Minibinder design against a CRISPR-associated endoribonuclease from Eubacteriales

Target sequence: MIFRLTFQTNHLKLPMAYQTIVQGFVYRLLSTVPEYSAFLHDNGYTDSRQKHFKMFCFSRLQGKNHKYNKQIEFPYAVSLCLRTADPICSEILQHALVLHNEYQLCGQPIILKRIEQSELEIEEDCHQLKIQMISPMTVYTSTSDGKTHPYNPLDDKFPVLINENFQHKWESAVGSPAPGNIEIYALSVASRDKLVTKIKNIYVTAWGGTYLLKGSPDALKFLYHTGLGSKNSMGFGMFDIVK

Starting binder sequence: MIEVELDLPPDPDGRERALFIEIEPDDEPGRYRPSLIIEKDGDPVLEIQVTSLEILLRTAANVIEALQ

In silico complex, binder last:
Amino acid sequence: MIFRLTFQTNHLKLPMAYQTIVQGFVYRLLSTVPEYSAFLHDNGYTDSRQKHFKMFCFSRLQGKNHKYNKQIEFPYAVSLCLRTADPICSEILQHALVLHNEYQLCGQPIILKRIEQSELEIEEDCHQLKIQMISPMTVYTSTSDGKTHPYNPLDDKFPVLINENFQHKWESAVGSPAPGNIEIYALSVASRDKLVTKIKNIYVTAWGGTYLLKGSPDALKFLYHTGLGSKNSMGFGMFDIVK
Amino acid sequence: MIEVELDLPPDPDGRERALFIEIEPDDEPGRYRPSLIIEKDGDPVLEIQVTSLEILLRTAANVIEALQ
Repeated sequence: MIFRLTFQTNHLKLPMAYQTIVQGFVYRLLSTVPEYSAFLHDNGYTDSRQKHFKMFCFSRLQGKNHKYNKQIEFPYAVSLCLRTADPICSEILQHALVLHNEYQLCGQPIILKRIEQSELEIEEDCHQLKIQMISPMTVYTSTSDGKTHPYNPLDDKFPVLINENFQHKWESAVGSPAPGNIEIYALSVASRDKLVTKIKNIYVTAWGGTYLLKGSPDALKFLYHTGLGSKNSMGFGMFDIVK
Repeated sequence: MIEVELDLPPDPDGRERALFIEIEPDDEPGRYRPSLIIEKDGDPVLEIQVTSLEILLRTAANVIEALQ
């Protein structure tokens, strides 16, 4: 399920590293079913190698904004995209979003005015998409000393790690091997597309930009709803389709 | 044009609630622009736009169940 949420705001001020605030909002929605919220917090969906996945992603906040002194201000309306490949998550979000229209971000009031709900429609024979990231991708490996090493989109390992992440996510969600591999190619990635942000005392490096994504139609639909790369439930890896 | 008004139980503050289900023809033949509007005391408070009649029916059932 695809959700686009439009909120009325009045000069909403957030730190530039606001993903944890938006994640908190999403988990508050999911907490209308406490057992499911606890399931995602504890483990989520698990593959055969004990990797854990939440099966949802979200965008950066969209709207007219001003950046000042490590803060971002939205004077008017803001939009947030949420997507999930989990029908349980979809049902809970649909239920939670109609209970209340008044919410808070960082102690500041926002009013939900509109919900747009849809499903992805692509051609049955579509094996590639031109995509633009609307929340940046992150992929990494753990080093032998326990530190993480992030990879940029121009590194030879980046597309390999994206595909490996996809294989694990698919297995955890579906319980069977994925329908082939995916391939990703950078079309336009500039220095402005790099995001370095701090989440729970850890620095995360991620990249926006425009890419060519290849895979089976089922793989492409799945990734549209779950996101590319790691940390999707923390606001990473959502993309739009461009022509 | 199809429009259905359903009265809902009052909210916890005693405000009257209504659900409007609207199905407008799109410019393209055989397509529709379905939506739901939730009102409190006659004021629209939430609009839900959906892309198919199937999603509309599922969403309407969910709203009725959630707001009972």

Nothing here has been measured: all structures and outcomes are computed predictions.

The first variant combines L46D, I48N, Q49M and A66L. On the binder's fourth strand, Leu46 lies against target Val98, Leu112, Lys113 and Ile115, Ile48 against Ile115, and Gln49 against Arg114, while its backbone pairs with Ile115 and Gln117. Ala66, in the binder's helix, meets target His95. The result is a far poorer predicted binder, with no reliable placement on the target. Putting polar side chains on a hydrophobic patch at 46 and 48 is a plausible cause.

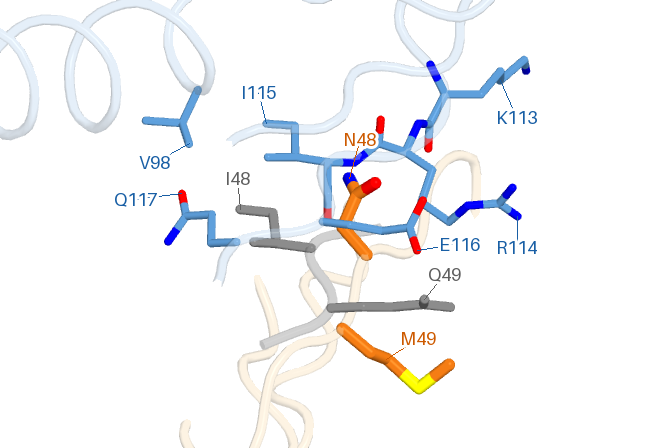
Q49M and I48N overlaid on the parent's pose near target Arg114, Ile115 and Gln117, with old side chains gray, new ones orange and target residues blue. Dashes in these pictures mark polar contacts in a single prediction; only those that persist from model to model count as bonds in the text.

E16R, L46T, E47W and I48F alter binder Glu16, a loop residue with no lasting target contact, along with Leu46, Ile48 and the intervening Glu47, whose backbone hydrogen-bonds to target Lys113 and Ile115. The set is predicted to be very harmful. No dependable complex emerges, perhaps because changing three consecutive residues upsets the strand's fit.

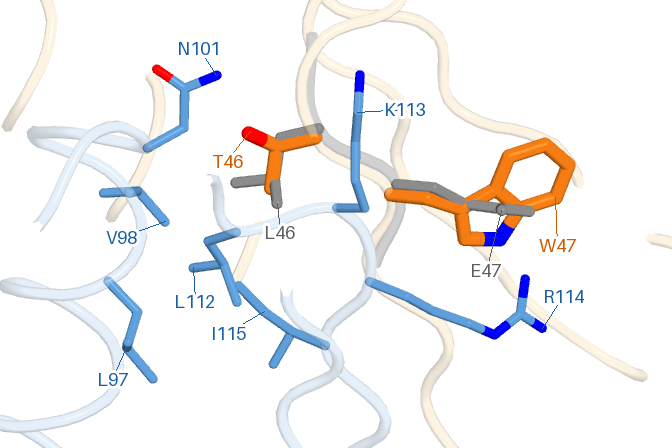
L46T and E47W near target Val98 and Leu112 to Ile115.

The next variant carries I38R, L46Y, N62Q and A66H. Binder Ile38, on the third strand, grazes target Val98 near Leu46, while Asn62 and Ala66 rest against target His95. This is a poorer predicted binder. Its position on the target is uncertain, but a charge and a bulky ring may suit the Val98 patch badly.

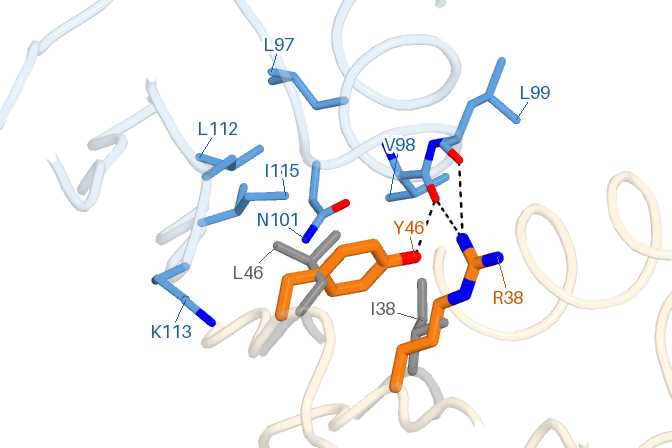
L46Y and I38R near target Val98, Leu112 and Ile115.

I55L changes a binder helix residue that touches target Ser118. The edit is predicted to be helpful, and the variant becomes the parent sequence. Leu55 lies against target Gln117 instead, although binder Thr51 loses its backbone bond to Gln117 and Val63 its contact with target Val98. Leucine generally suits helices better than isoleucine, which may contribute.

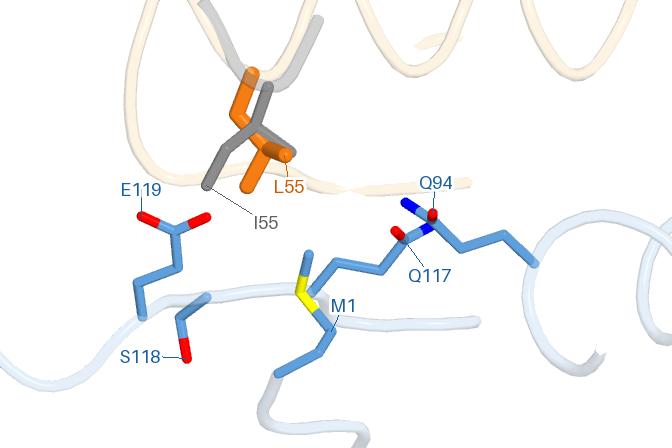
I55L near target Met1, Gln117 and Ser118.

P34L, D43V, Q49E and T51S come together. Binder Pro34 and Asp43 are strand residues without regular target contacts, Gln49 now lies against target Arg114 and Glu116, and loop residue Thr51 touches target Ser118. The variant is a better predicted binder, and all four edits are kept. Glu49 retains the backbone pairing and forms a salt bridge with Arg114, despite the like charge of Glu116 nearby. Ser51 regains the backbone bond to Gln117, while Leu55 loses touch with that residue. The new bonds may help, as may more strand-friendly residues at 34 and 43.

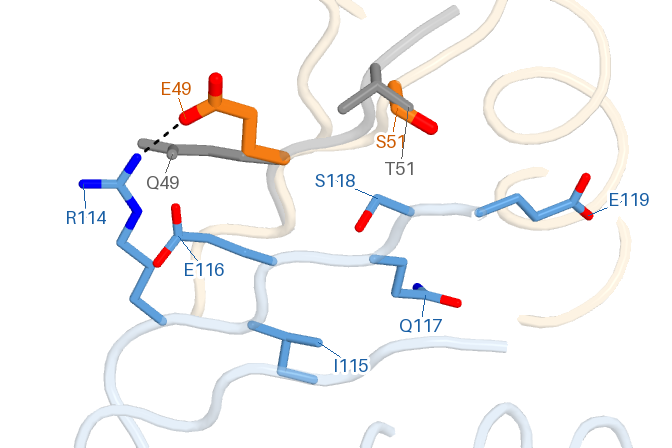
Q49E and T51S beside target Arg114 to Glu119.

Another variant makes R33Q, V45F, L55Y and N62S. Binder Arg33 has no consistent partner, Val45 brushes target Asn101, Leu112 and Lys113, Leu55 sits against target Met1 and Ser118, and Asn62 hydrogen-bonds to target His95. Together the edits are predicted to be strongly harmful. Phe45 reaches target His100 and Asn101, and Tyr55 hydrogen-bonds to target Glu119, but Ser62 gives up the His95 bond and binder Leu67 leaves target Leu99. A looser hold by the helix may outweigh the additions.

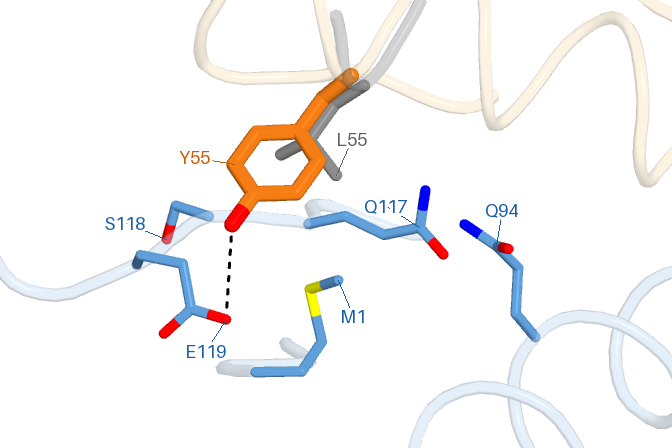
L55Y near target Met1, Ser118 and Glu119.

E47D shortens binder Glu47, which engages target Lys113 and Ile115 through its backbone. The edit is predicted to be harmless but brings no clear gain, and is not kept. Asp47 preserves the pairing and forms a salt bridge with target Arg114, while binder Ile48 loses a contact with target Gln117. The backbone seems to matter more here than side-chain length.

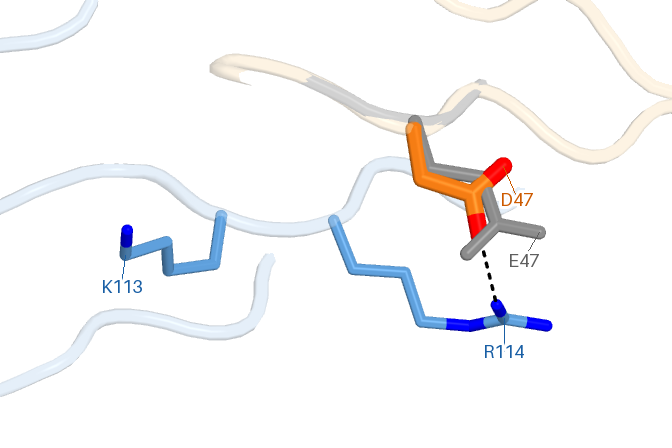
E47D beside target Lys113 and Arg114.

E3I, E22V, Y32M and S35R affect the binder's first three strands, at positions with no persistent target contact. Out comes a better predicted binder, which becomes the parent sequence. The new residues stay clear of the target too, so contacts do not explain the gain. Isoleucine and valine favor strands and might steady the fold.

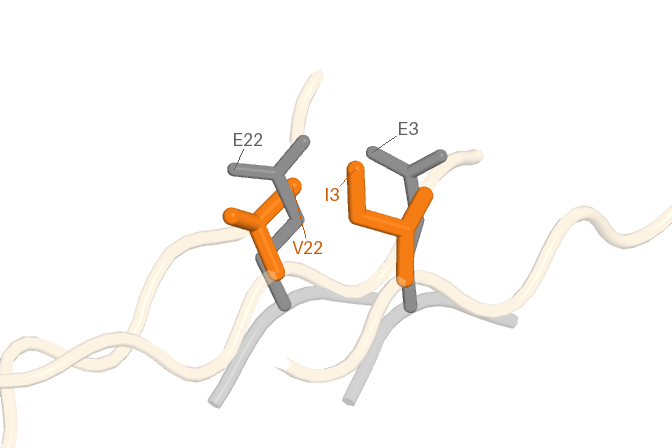
E3I and E22V, with no target residue close enough to draw.

In the variant with E5R, L6I, R31K and E47Q, only binder Glu47 starts out engaged, through its backbone bonds to target Lys113 and Ile115. Predicted binding is essentially unchanged, and the parent sequence stays. Gln47 makes the same bonds, though binder Leu67 slips off target Leu99. A negative charge at 47 appears dispensable.

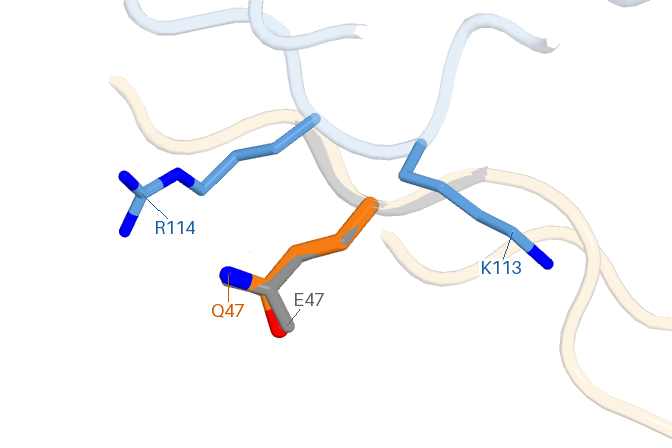
E47Q beside target Lys113 and Arg114.

T59L replaces a binder helix residue that hydrogen-bonds to target Gln117. This edit is predicted to be harmful. Leu59 leans on target Gln94, to which binder Asn62 gains a hydrogen bond, but Leu46 loses target Val98 and Ile48 loses Gln117. Leucine cannot replace the threonine hydroxyl, and its bulk probably shifts the neighboring contacts.

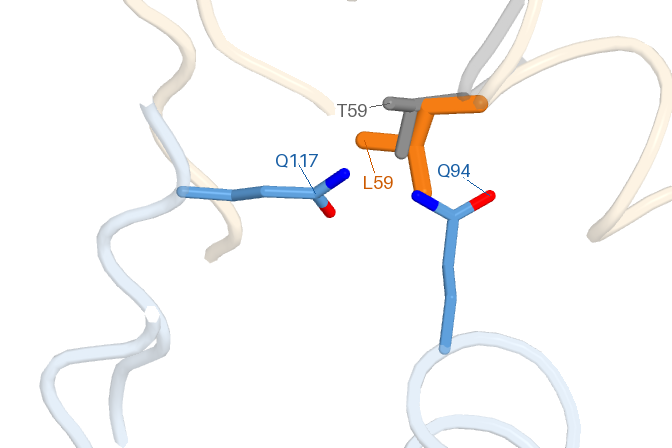
T59L near target Gln94 and Gln117.

I38M, V45L, L46E and E49H all fall in the binder's sheet. Ile38 skims target Val98, Val45 has a backbone hydrogen bond to target Asn101, Leu46 fills its hydrophobic patch, and Glu49 pairs with target Ile115 and Gln117. The variant is a much poorer predicted binder. His49 keeps that pairing and hydrogen-bonds to target Arg114, but Leu45 loses the Asn101 bond and Glu46 makes only glancing contacts. A carboxylate on the hydrophobic patch is the likeliest problem.

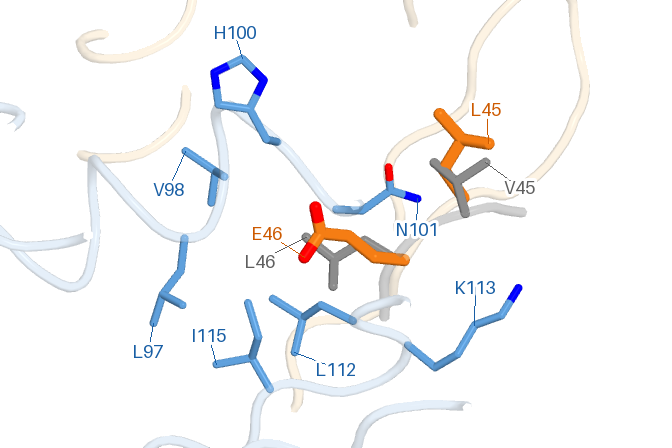
L46E and V45L near target Val98, Asn101, Leu112 and Ile115.

V45L, L46V, I48V and S51R follow. Binder Val45 bonds to target Asn101, Leu46 spans target Val98, Leu112, Lys113 and Ile115, Ile48 touches Ile115 and Gln117, and Ser51 meets Gln117 and Ser118. The combination is predicted to be very harmful. Positions 45, 48 and 51 keep their partners, but Val46 no longer reaches Val98 or Lys113. Binder Ile38 moves against Val98, while Thr59 loses its Gln117 bond and Leu67 its Leu99 contact. The valines may be too small to fill the interface.

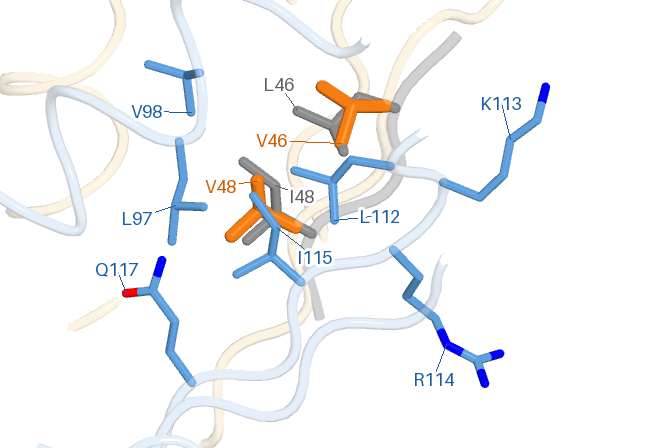
L46V and I48V near target Val98, Leu112, Ile115 and Gln117.

M1P, E5R, E65D and Q68S lie toward the binder's two ends, where none of the old residues holds a target contact. They are predicted to be helpful and are carried into the parent sequence. Asp65 just reaches target His95, and binder Ile38 settles against target Val98. These small shifts do not clearly explain the gain.

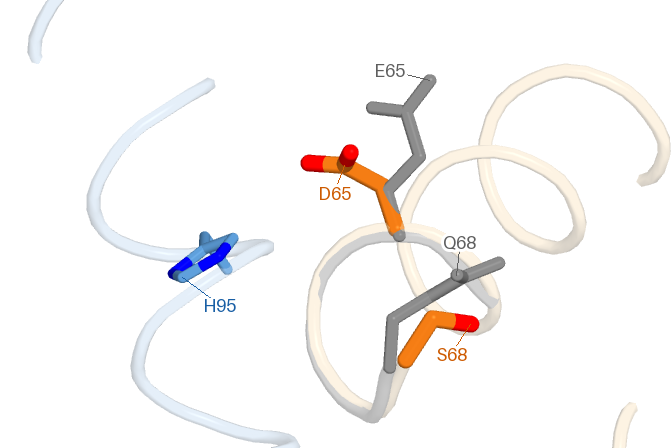
E65D and Q68S, with target His95.

D13S, L34P, E49M and D65E include two reversions to starting residues. Binder Asp13 and Leu34 do not engage the target, Glu49 forms a salt bridge with target Arg114, and Asp65 grazes target His95. This gives a far poorer predicted binder, for which no trustworthy arrangement is found. Met49 cannot form the salt bridge and Pro34 may strain the sheet, although earlier designs bound in the model with that proline.

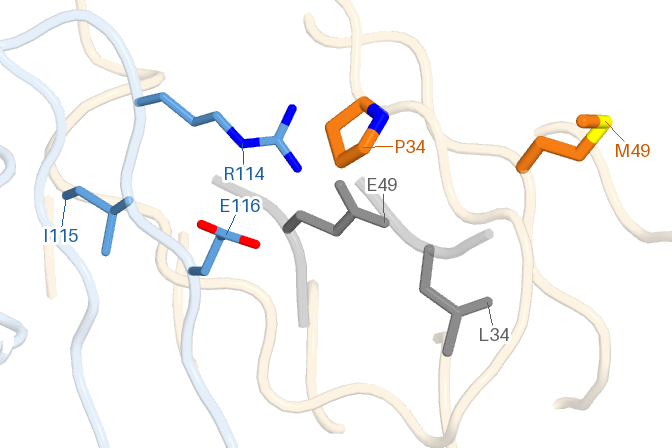
E49M and L34P overlaid on the parent's pose near target Arg114, Ile115 and Glu116.

L46P, V63A, D65S and L67F alter binder Leu46 on its hydrophobic patch and three helix residues in light contact with the target: Val63 with Val98, Asp65 with His95, and Leu67 with Val98 and Leu99. The edits are predicted to be severely harmful. Binder Ala63 and Ala66 close on Val98 and Leu99 respectively, but Pro46 loses Val98 and Ile48 loses target Gln117. Proline probably distorts the pairing strand as well.

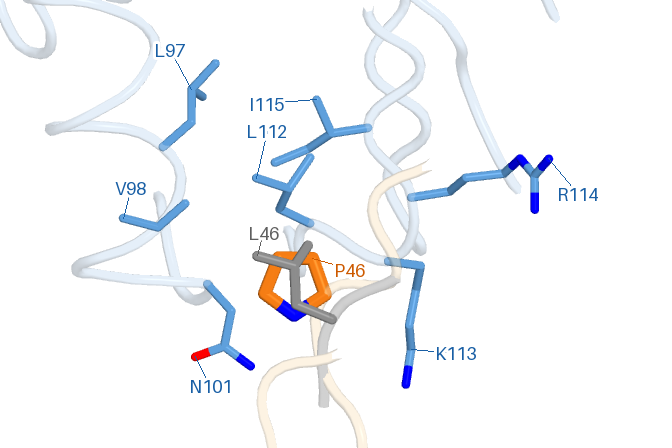
L46P near target Val98 and Leu112 to Ile115.

The best design overall is the variant that introduced M1P, E5R, E65D and Q68S. It inherits I55L, P34L, D43V, Q49E, T51S, E3I, E22V, Y32M and S35R, and is a far better predicted binder than the start, with a confidently modelled interface.

Final binder sequence: PIIVRLDLPPDPDGRERALFIVIEPDDEPGRMRLRLIIEKDGVPVLEIEVSSLELLLRTAANVIDALS

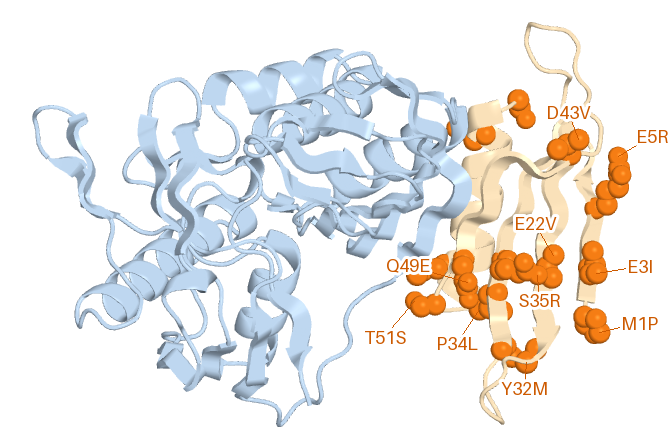
The final complex, with the target pale blue, the binder pale orange and side chains that differ from the start as orange spheres.

The predictions favor a binder strand that pairs, through the backbones of positions 47, 49 and 51, with target Lys113, Ile115 and Gln117. Beside it, binder Leu46 and Ile48, supported by Ile38, supply aliphatic side chains for the surface around target Val98, Leu112 and Ile115. Every variant replacing Leu46 or Ile48 fares worse, though always with other edits present, so charged, polar, smaller, aromatic or proline replacements are best avoided.

Binder position 47 accepts glutamate, aspartate or glutamine. The best design has Glu47 and Glu49 both forming salt bridges with target Arg114, and Ser51 against target Ser118. In the helix, the predictions favor leucine over isoleucine at 55, near target Met1, Gln117 and Ser118, and a small hydrogen-bonding threonine over leucine at 59, facing Gln117. Binder Ala66 stays against target His95. Edits away from the interface can also improve predicted binding, while added contacts do not rescue variants that disturb these core positions.